The target is a bacterial carbonic anhydrase.

Target sequence: MNNLLLKVVPDADYTDSNQGILEPSDIVEELKQGFDRFLKNKSHHPHATQARRHQLAGGQHPRVAILACSDSRVPVEVIFDAGFGDLFVIRNAGNTNTFGSAGSIEYAVLDLNVSVLLVMSHQGCGAVKAAYLKNKVFSASLTELVSDIQLGLTSHGINIDDDQSYANACIQHAIITAKSLMETSEPIRAAVTENRLMIQPAFLHIDHLKISWLDPFYGVS

Starting minibinder sequence: MRRDLSPQARFALAKAALIQAIIEARRTGDKSEAERLFREVLREFSGPDYEWARRYFRRLRRHL

Predicted structure:
């Protein structure tokens, strides 16, 4: 397995007249295969050649967008064994829905026509932990970011006054963020309900390095 | 009062205060302080330059 795109699409780099259209589940399977190579220390480091970079001089055509935490333990290109042009990457503290991240996702959906958005939270998320800190004074921007997480968690039944809920909060945060994007962005919501976009929530376990793939949102009525 | 704050910082802090008020209203079952704060914040962000912020806050109010 050499890369996320070439192994599933029958050498789509071959034809000028026809682009392979991957189903969302095939794209997710490519991510899973890239992660499996990474885990086994068999990374291919695909799509890093000069020829690939020259192909992309006129623009990009990624098939997947990824909203992930900026945590330094979550290097999405590395863990999914992806190269130039494979991923449209959005990262911020806590993989949160902000005007900026939502705008980036909307660009990926509307202008780049990605059909999969991975929303990946992770074990031990510092931004989620900050939502449990009652007396910490943050800067204005960080306060806003933390408040959004608090609202999402508490709106979905998580008791942020109980430290025992923190591990589950990190897991649920991926689902909550995916729901939040659909609630606050009409373009994203429309893309999902019209089967143009699948939102795939996922949770990265840091301690034993595993991904839990959660139930996707696709064609929701 | 944070009148020397940038418009972005003012929005961020107002949003955070409203969210805290929503969470507290859910804990106590008493919405009166949250409702008062929403009225105050909507008044603070008056005028055409803040229409986007007022729209955001009205949507946020639905969590109450």
């Amino acid at each position: 397995m050499n890369n996320l795109l070439l192994k599933v699409v029958p050498d789509a780099d071959y034809t000028d007249s026809n682009q392979g259209i991957l189903e969302p589940s095939d794209i997710v399977e490519e991510l899973k295969q890239g992660f499996d190579r990474f885990l086994k220390n068999k990374s291919h480091h695909p799509h890093a050649t000069q020829a690939r970079r020259h192909q992309l001089a006129g623009g990009q055509h990624p098939r997947v967008a990824i909203l992930a935490c900026s945590d330094s333990r979550v290097p999405v290109e590395v863990i999914f064994d992806a190269g130039f042009g494979d991923l449209f990457v959005i990262r911020n503290a806590g993989n949160t829905n902000t005007f900026g991240s939502a705008g980036s996702i909307e660009y990926a959906v509307l202008d780049l026509n990605v059909s999969v958005l991975l929303v990946m939270s992770h074990q031990g998320c510092g931004a989620v932990k900050a939502a449990y800190l009652k007396n910490k004074v943050f800067s204005a921007s960080l306060t806003e970011l933390v408040s959004d997480i608090q609202l999402g968690l508490t709106s979905h039944g998580i008791n942020i006054d109980d430290d025992q809920s923190y591990a589950n909060a990190c897991i649920q945060h991926a689902i909550i963020t995916a729901k939040s994007l659909m609630e606050t962005s009409e373009p994203i919501r429309a893309a999902v309900t019209e089967n143009r976009l699948m939102i795939q929530p996922a949770f990265l376990h840091i301690d034993h390095l595993k991904i839990s793939w959660l139930d996707p949102f696709y064609g929701v009525s | 009062m944070r009148r020397d704050l940038s418009p972005q910082a003012r929005f961020a802090l107002a949003k955070a205060a409203l969210i805290q008020a929503i969470i507290e209203a859910r804990r106590t079952g008493d919405k009166s302080e949250a409702e008062r704060l929403f009225r105050e914040v909507l008044r603070e962000f008056s005028g055409p330059d803040y229409e986007w912020a007022r729209r955001y806050f009205r949507r946020l109010r639905r969590h109450l």

All structures and outcomes here were computed, and none was confirmed by experiment.

The first trial made the edit F11H in the starting design, which served as the initial reference. F11, in the binder's first helix, rested against the target's F99. The predicted grip on the target loosened. The variant could not be placed with confidence, so its contacts were unknown, but the more polar histidine was probably a poorer partner for an aromatic, hydrophobic side chain.

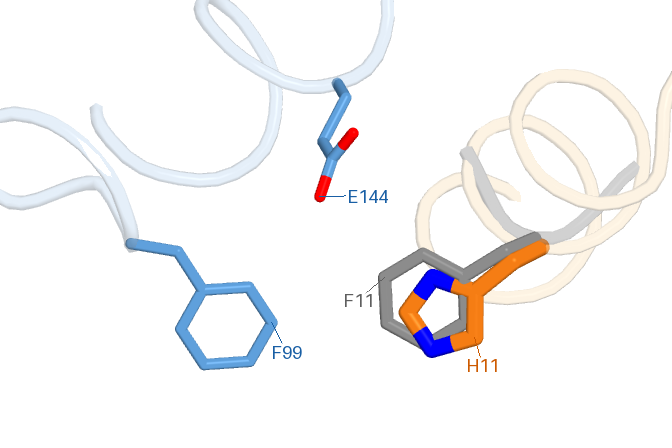
F11H beside target F99 and E144, with the old side chain in gray, the new one in orange and target residues in blue. Only one of the repeated predictions is pictured each time, with dashes for its possible hydrogen bonds; the discussion ignores those that don't recur across predictions.

Trial 2 tested A16L, further along the same helix, where the alanine only grazed the target's T143 and S147. Taken alone, this variant was expected to bind much less tightly than the reference. No reliable binding mode emerged. The light contact of alanine may have reflected two helices lying close together, with no room for leucine between them.

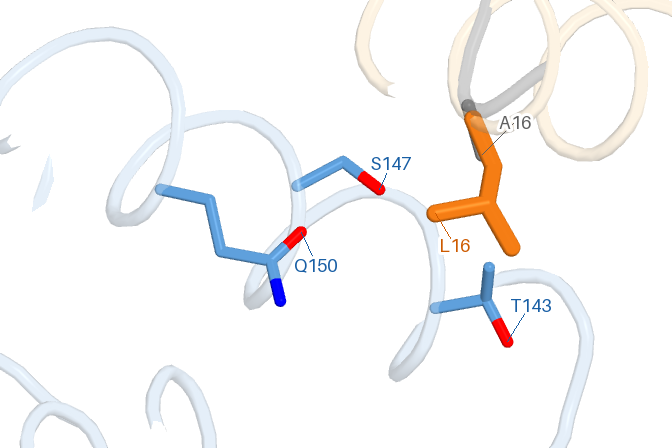
A16L, overlaid on the reference pose, with target T143, S147 and Q150.

Trial 3 introduced R26M in the first helix. The arginine lay against the target's S155 and formed a hydrogen bond with it. The modelled interface bound better, and this variant became the reference. Methionine gave up the hydrogen bond and settled against the target's T154. A flexible, nonpolar chain covering the threonine's methyl group was apparently worth more than a polar contact that water could also supply.

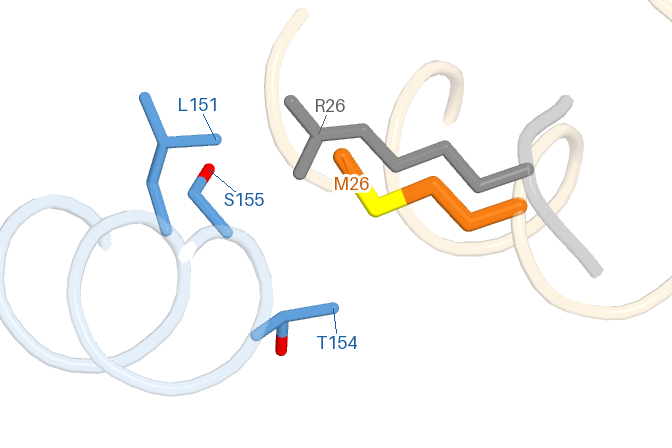
R26M with target L151, T154 and S155.

Trial 4 made the edit I19N, midway along the first helix, where isoleucine touched the target's S147 and L151. The I19N form was predicted to grip the target more tightly, so it became the reference, carrying R26M with it. Asparagine kept those contacts and added hydrogen bonds to the target's S147 and D148, while the binder's I22 came into contact with L151. The compact amide probably satisfied polar groups that isoleucine could only cover.

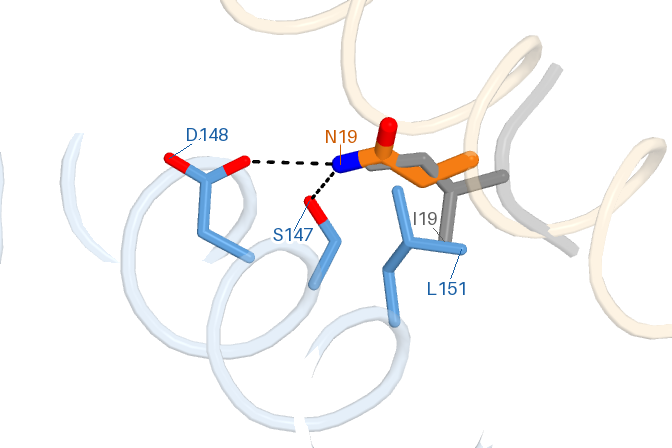
I19N with target S147, D148 and L151.

Trial 5, M26R, put arginine back where methionine now lay across the target's T154 and S155. The prediction classed the edit as strongly affinity-reducing, and M26 stayed. Arginine recovered its hydrogen bond to S155, and the binder's H63 gained one to the target's E183, but neither residue 26 nor the binder's I23 sat against T154 any longer. As in trial 3, nonpolar coverage of T154 seemed to matter more than the hydrogen bonding that came with arginine.

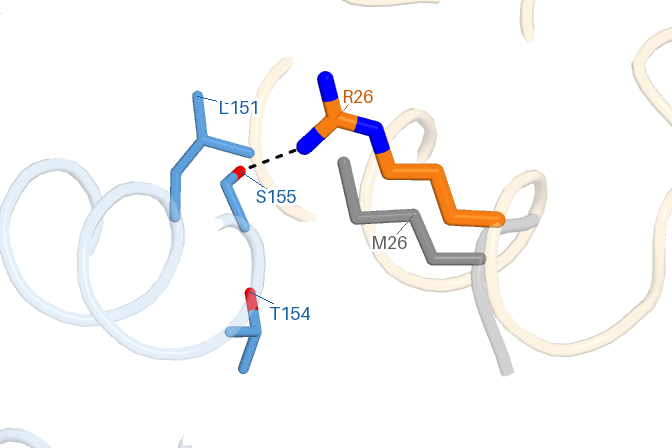
M26R with target L151, T154 and S155.

Trial 6 tested A12I in the first helix, where alanine nestled against the target's A140 and E144. The computed grip loosened sharply. Isoleucine reached the same residues, but the neighbouring binder residue L13 lost touch with A140. The bulkier, branched side chain may have wedged the helices apart at a point of close approach.

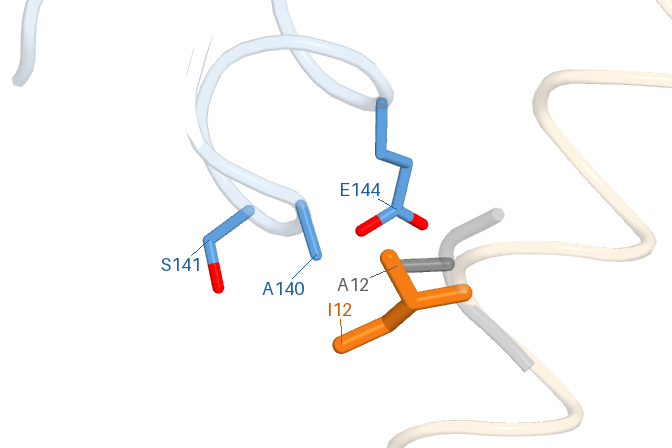
A12I with target A140, S141 and E144.

Trial 7 reversed a charge in the first helix with K15E. The lysine lay along the target's E144 and formed salt bridges with both E144 and D148. On its own, the edit was expected to make binding far weaker than that of the reference. The variant's placement was uncertain. The likely cause was electrostatic, since glutamate would remove the salt bridges and bring a negative charge up to an acidic patch.

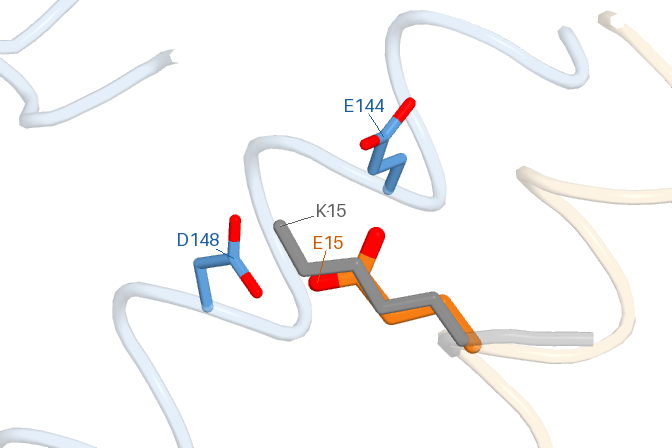
K15E with target E144 and D148.

Trial 8 made the edit N19Y. The asparagine was hydrogen-bonded to the target's S147 and D148 and in contact with L151. For this variant, the interface was predicted to bind much worse, and no dependable arrangement of the complex was found. Tyrosine was presumably too large for a site that had held isoleucine and asparagine, and its distant hydroxyl was unlikely to stand in for the short amide.

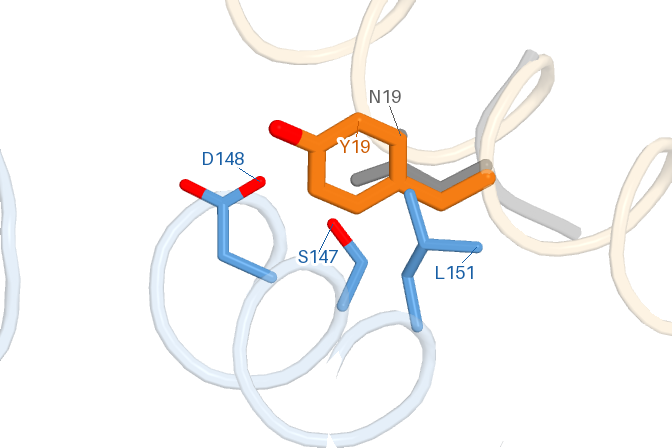
N19Y, overlaid on the reference pose, with target S147, D148 and L151.

Trial 9 introduced I23Q, a helical turn further on, where isoleucine fitted against the target's Q150, L151 and T154. The I23Q form was modelled as gripping the target far less tightly. Its position on the target was left unresolved. A flexible, polar glutamine probably could not reproduce the isoleucine's fit against this partly hydrophobic surface.

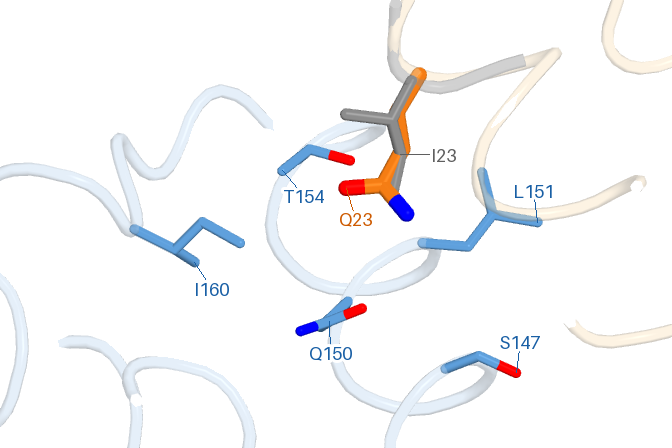
I23Q with target S147, Q150, L151, T154 and I160.

Trial 10 tested I22W at the adjacent position, where isoleucine leaned on the target's L151. The edit came out as affinity-reducing in the prediction. Tryptophan only brushed L151, although the binder's terminal L64 gained contact with that residue. The broad, rigid ring seemed less able than a compact aliphatic group to settle against the leucine, so its extra size bought no useful contact.

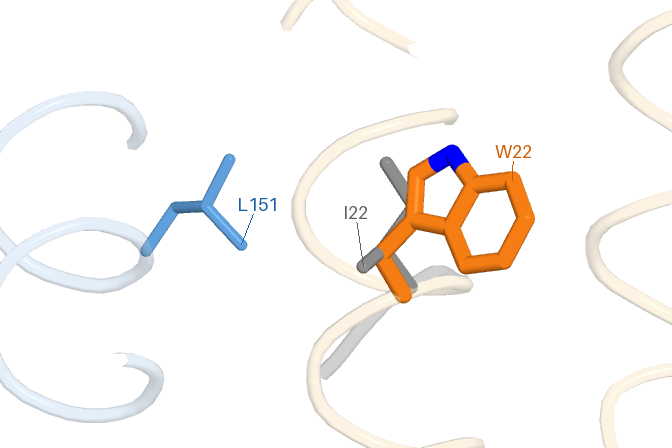
I22W with target L151.

Trial 11 made the edit I23L, exchanging the isoleucine that met the target's Q150, L151 and T154 for its isomer. The predicted grip slackened greatly. Leucine touched the same residues, but the salt bridge between the binder's R27 and D161, in a target loop, disappeared. Moving the branch point of the side chain may have shifted this end of the helix, which suggested that position 23 depended on shape as well as hydrophobicity.

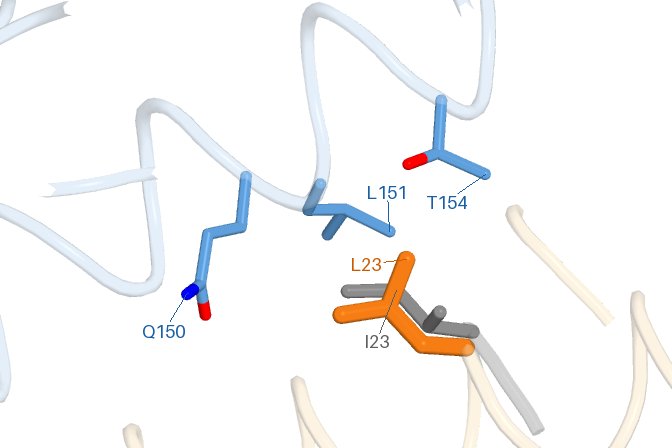
I23L with target Q150, L151 and T154.

Trial 12 introduced L13Q in the first helix, where leucine covered the target's A140 and T143. By itself, this edit was expected to give looser binding than the reference. Glutamine made no consistent contact with the target. The small patch of methyl groups evidently suited a nonpolar partner, while the amide may have preferred the solvent.

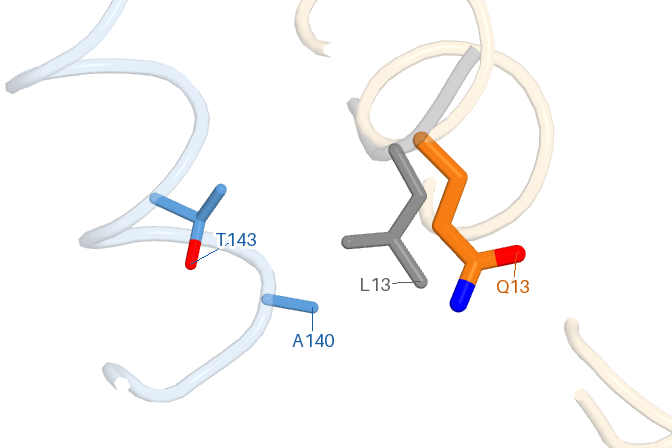
L13Q with target A140 and T143.

Trial 13 tested W52F in the binder's third helix, where tryptophan sat against the target's F99. The modelled interface bound about as well as before, and the reference kept W52. Phenylalanine maintained the contact with F99, so a single aromatic ring appeared to be enough here.

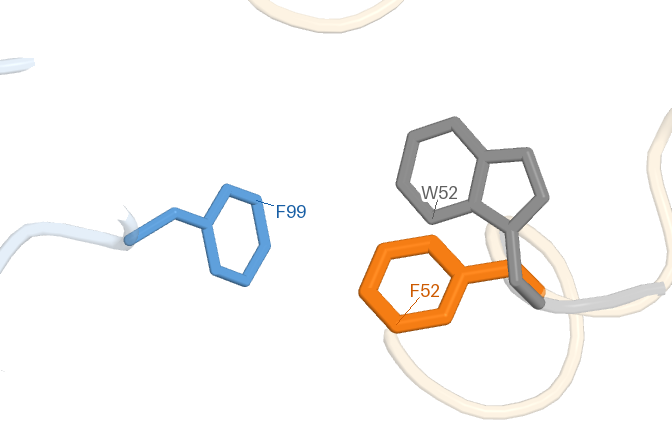
W52F with target F99.

Trial 14 made the edit I23T, again at the isoleucine facing the target's Q150, L151 and T154. This form was predicted to hold the target much less tightly. Of those partners, threonine retained only T154. The binder's M26 picked up contact with L151, but its Q20 lost a hydrogen bond to Q150. Threonine branches at the same carbon as isoleucine but is shorter and more polar. Together with the glutamine and leucine results, this suggested that the site needed isoleucine's size, shape and nonpolar character all at once.

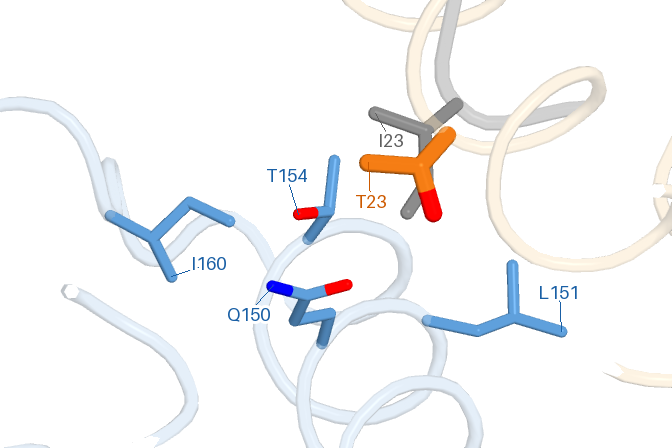
I23T with target Q150, L151, T154 and I160.

Trial 15 introduced Y56I in the third helix, where tyrosine bordered the target's F99. The prediction classed the edit as affinity-enhancing, and the variant became the reference. Isoleucine also touched F99, so the contacts did not explain the gain. A smaller, wholly nonpolar side chain may simply have fitted more easily beside the ring.

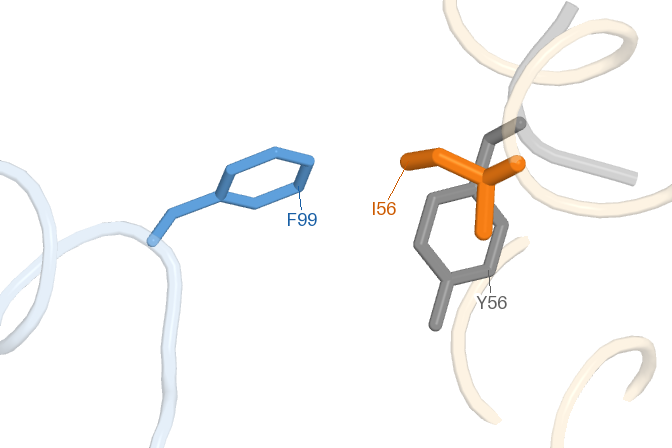
Y56I with target F99.

The best design overall carried R26M, I19N and Y56I. It was predicted to bind far better than the starting design, with a confidently modelled interface.

Final sequence: MRRDLSPQARFALAKAALNQAIIEAMRTGDKSEAERLFREVLREFSGPDYEWARRIFRRLRRHL

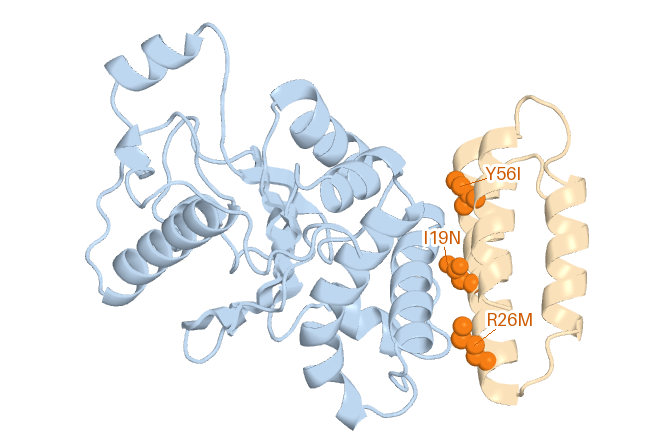
The final complex, with the target in pale blue, the binder in pale orange and the side chains that differ from the start as orange spheres.

The predictions favored a binder whose first helix followed the target surface from A140 to S155 and matched its changing chemistry. At one end, they preferred small residues at binder positions 12 and 16, with leucine at 13 over the target's A140 and T143. In the middle, they favored the positive K15 facing the target's E144 and D148, and the compact N19 hydrogen-bonding to S147 and D148. Further along, the target's L151 and T154 were best served by the nonpolar I22, I23 and M26, with position 23 tolerating none of the replacements tried. The binder's Q20 and R27 added polar links to the target's Q150 and D161, and its R59 and H63 touched T184 and L151, though none of these was edited.

Around the target's F99, the predictions favored hydrophobic partners: phenylalanine at binder position 11, tryptophan or phenylalanine at 52, and isoleucine over tyrosine at 56. They disfavored added bulk at 12, 16, 19 and 22, a negative charge at 15, and polar or charged replacements at 11, 13, 23 and 26. The one change from a nonpolar to a polar side chain that improved predicted binding was at 19, where the target offered hydrogen-bond partners within reach.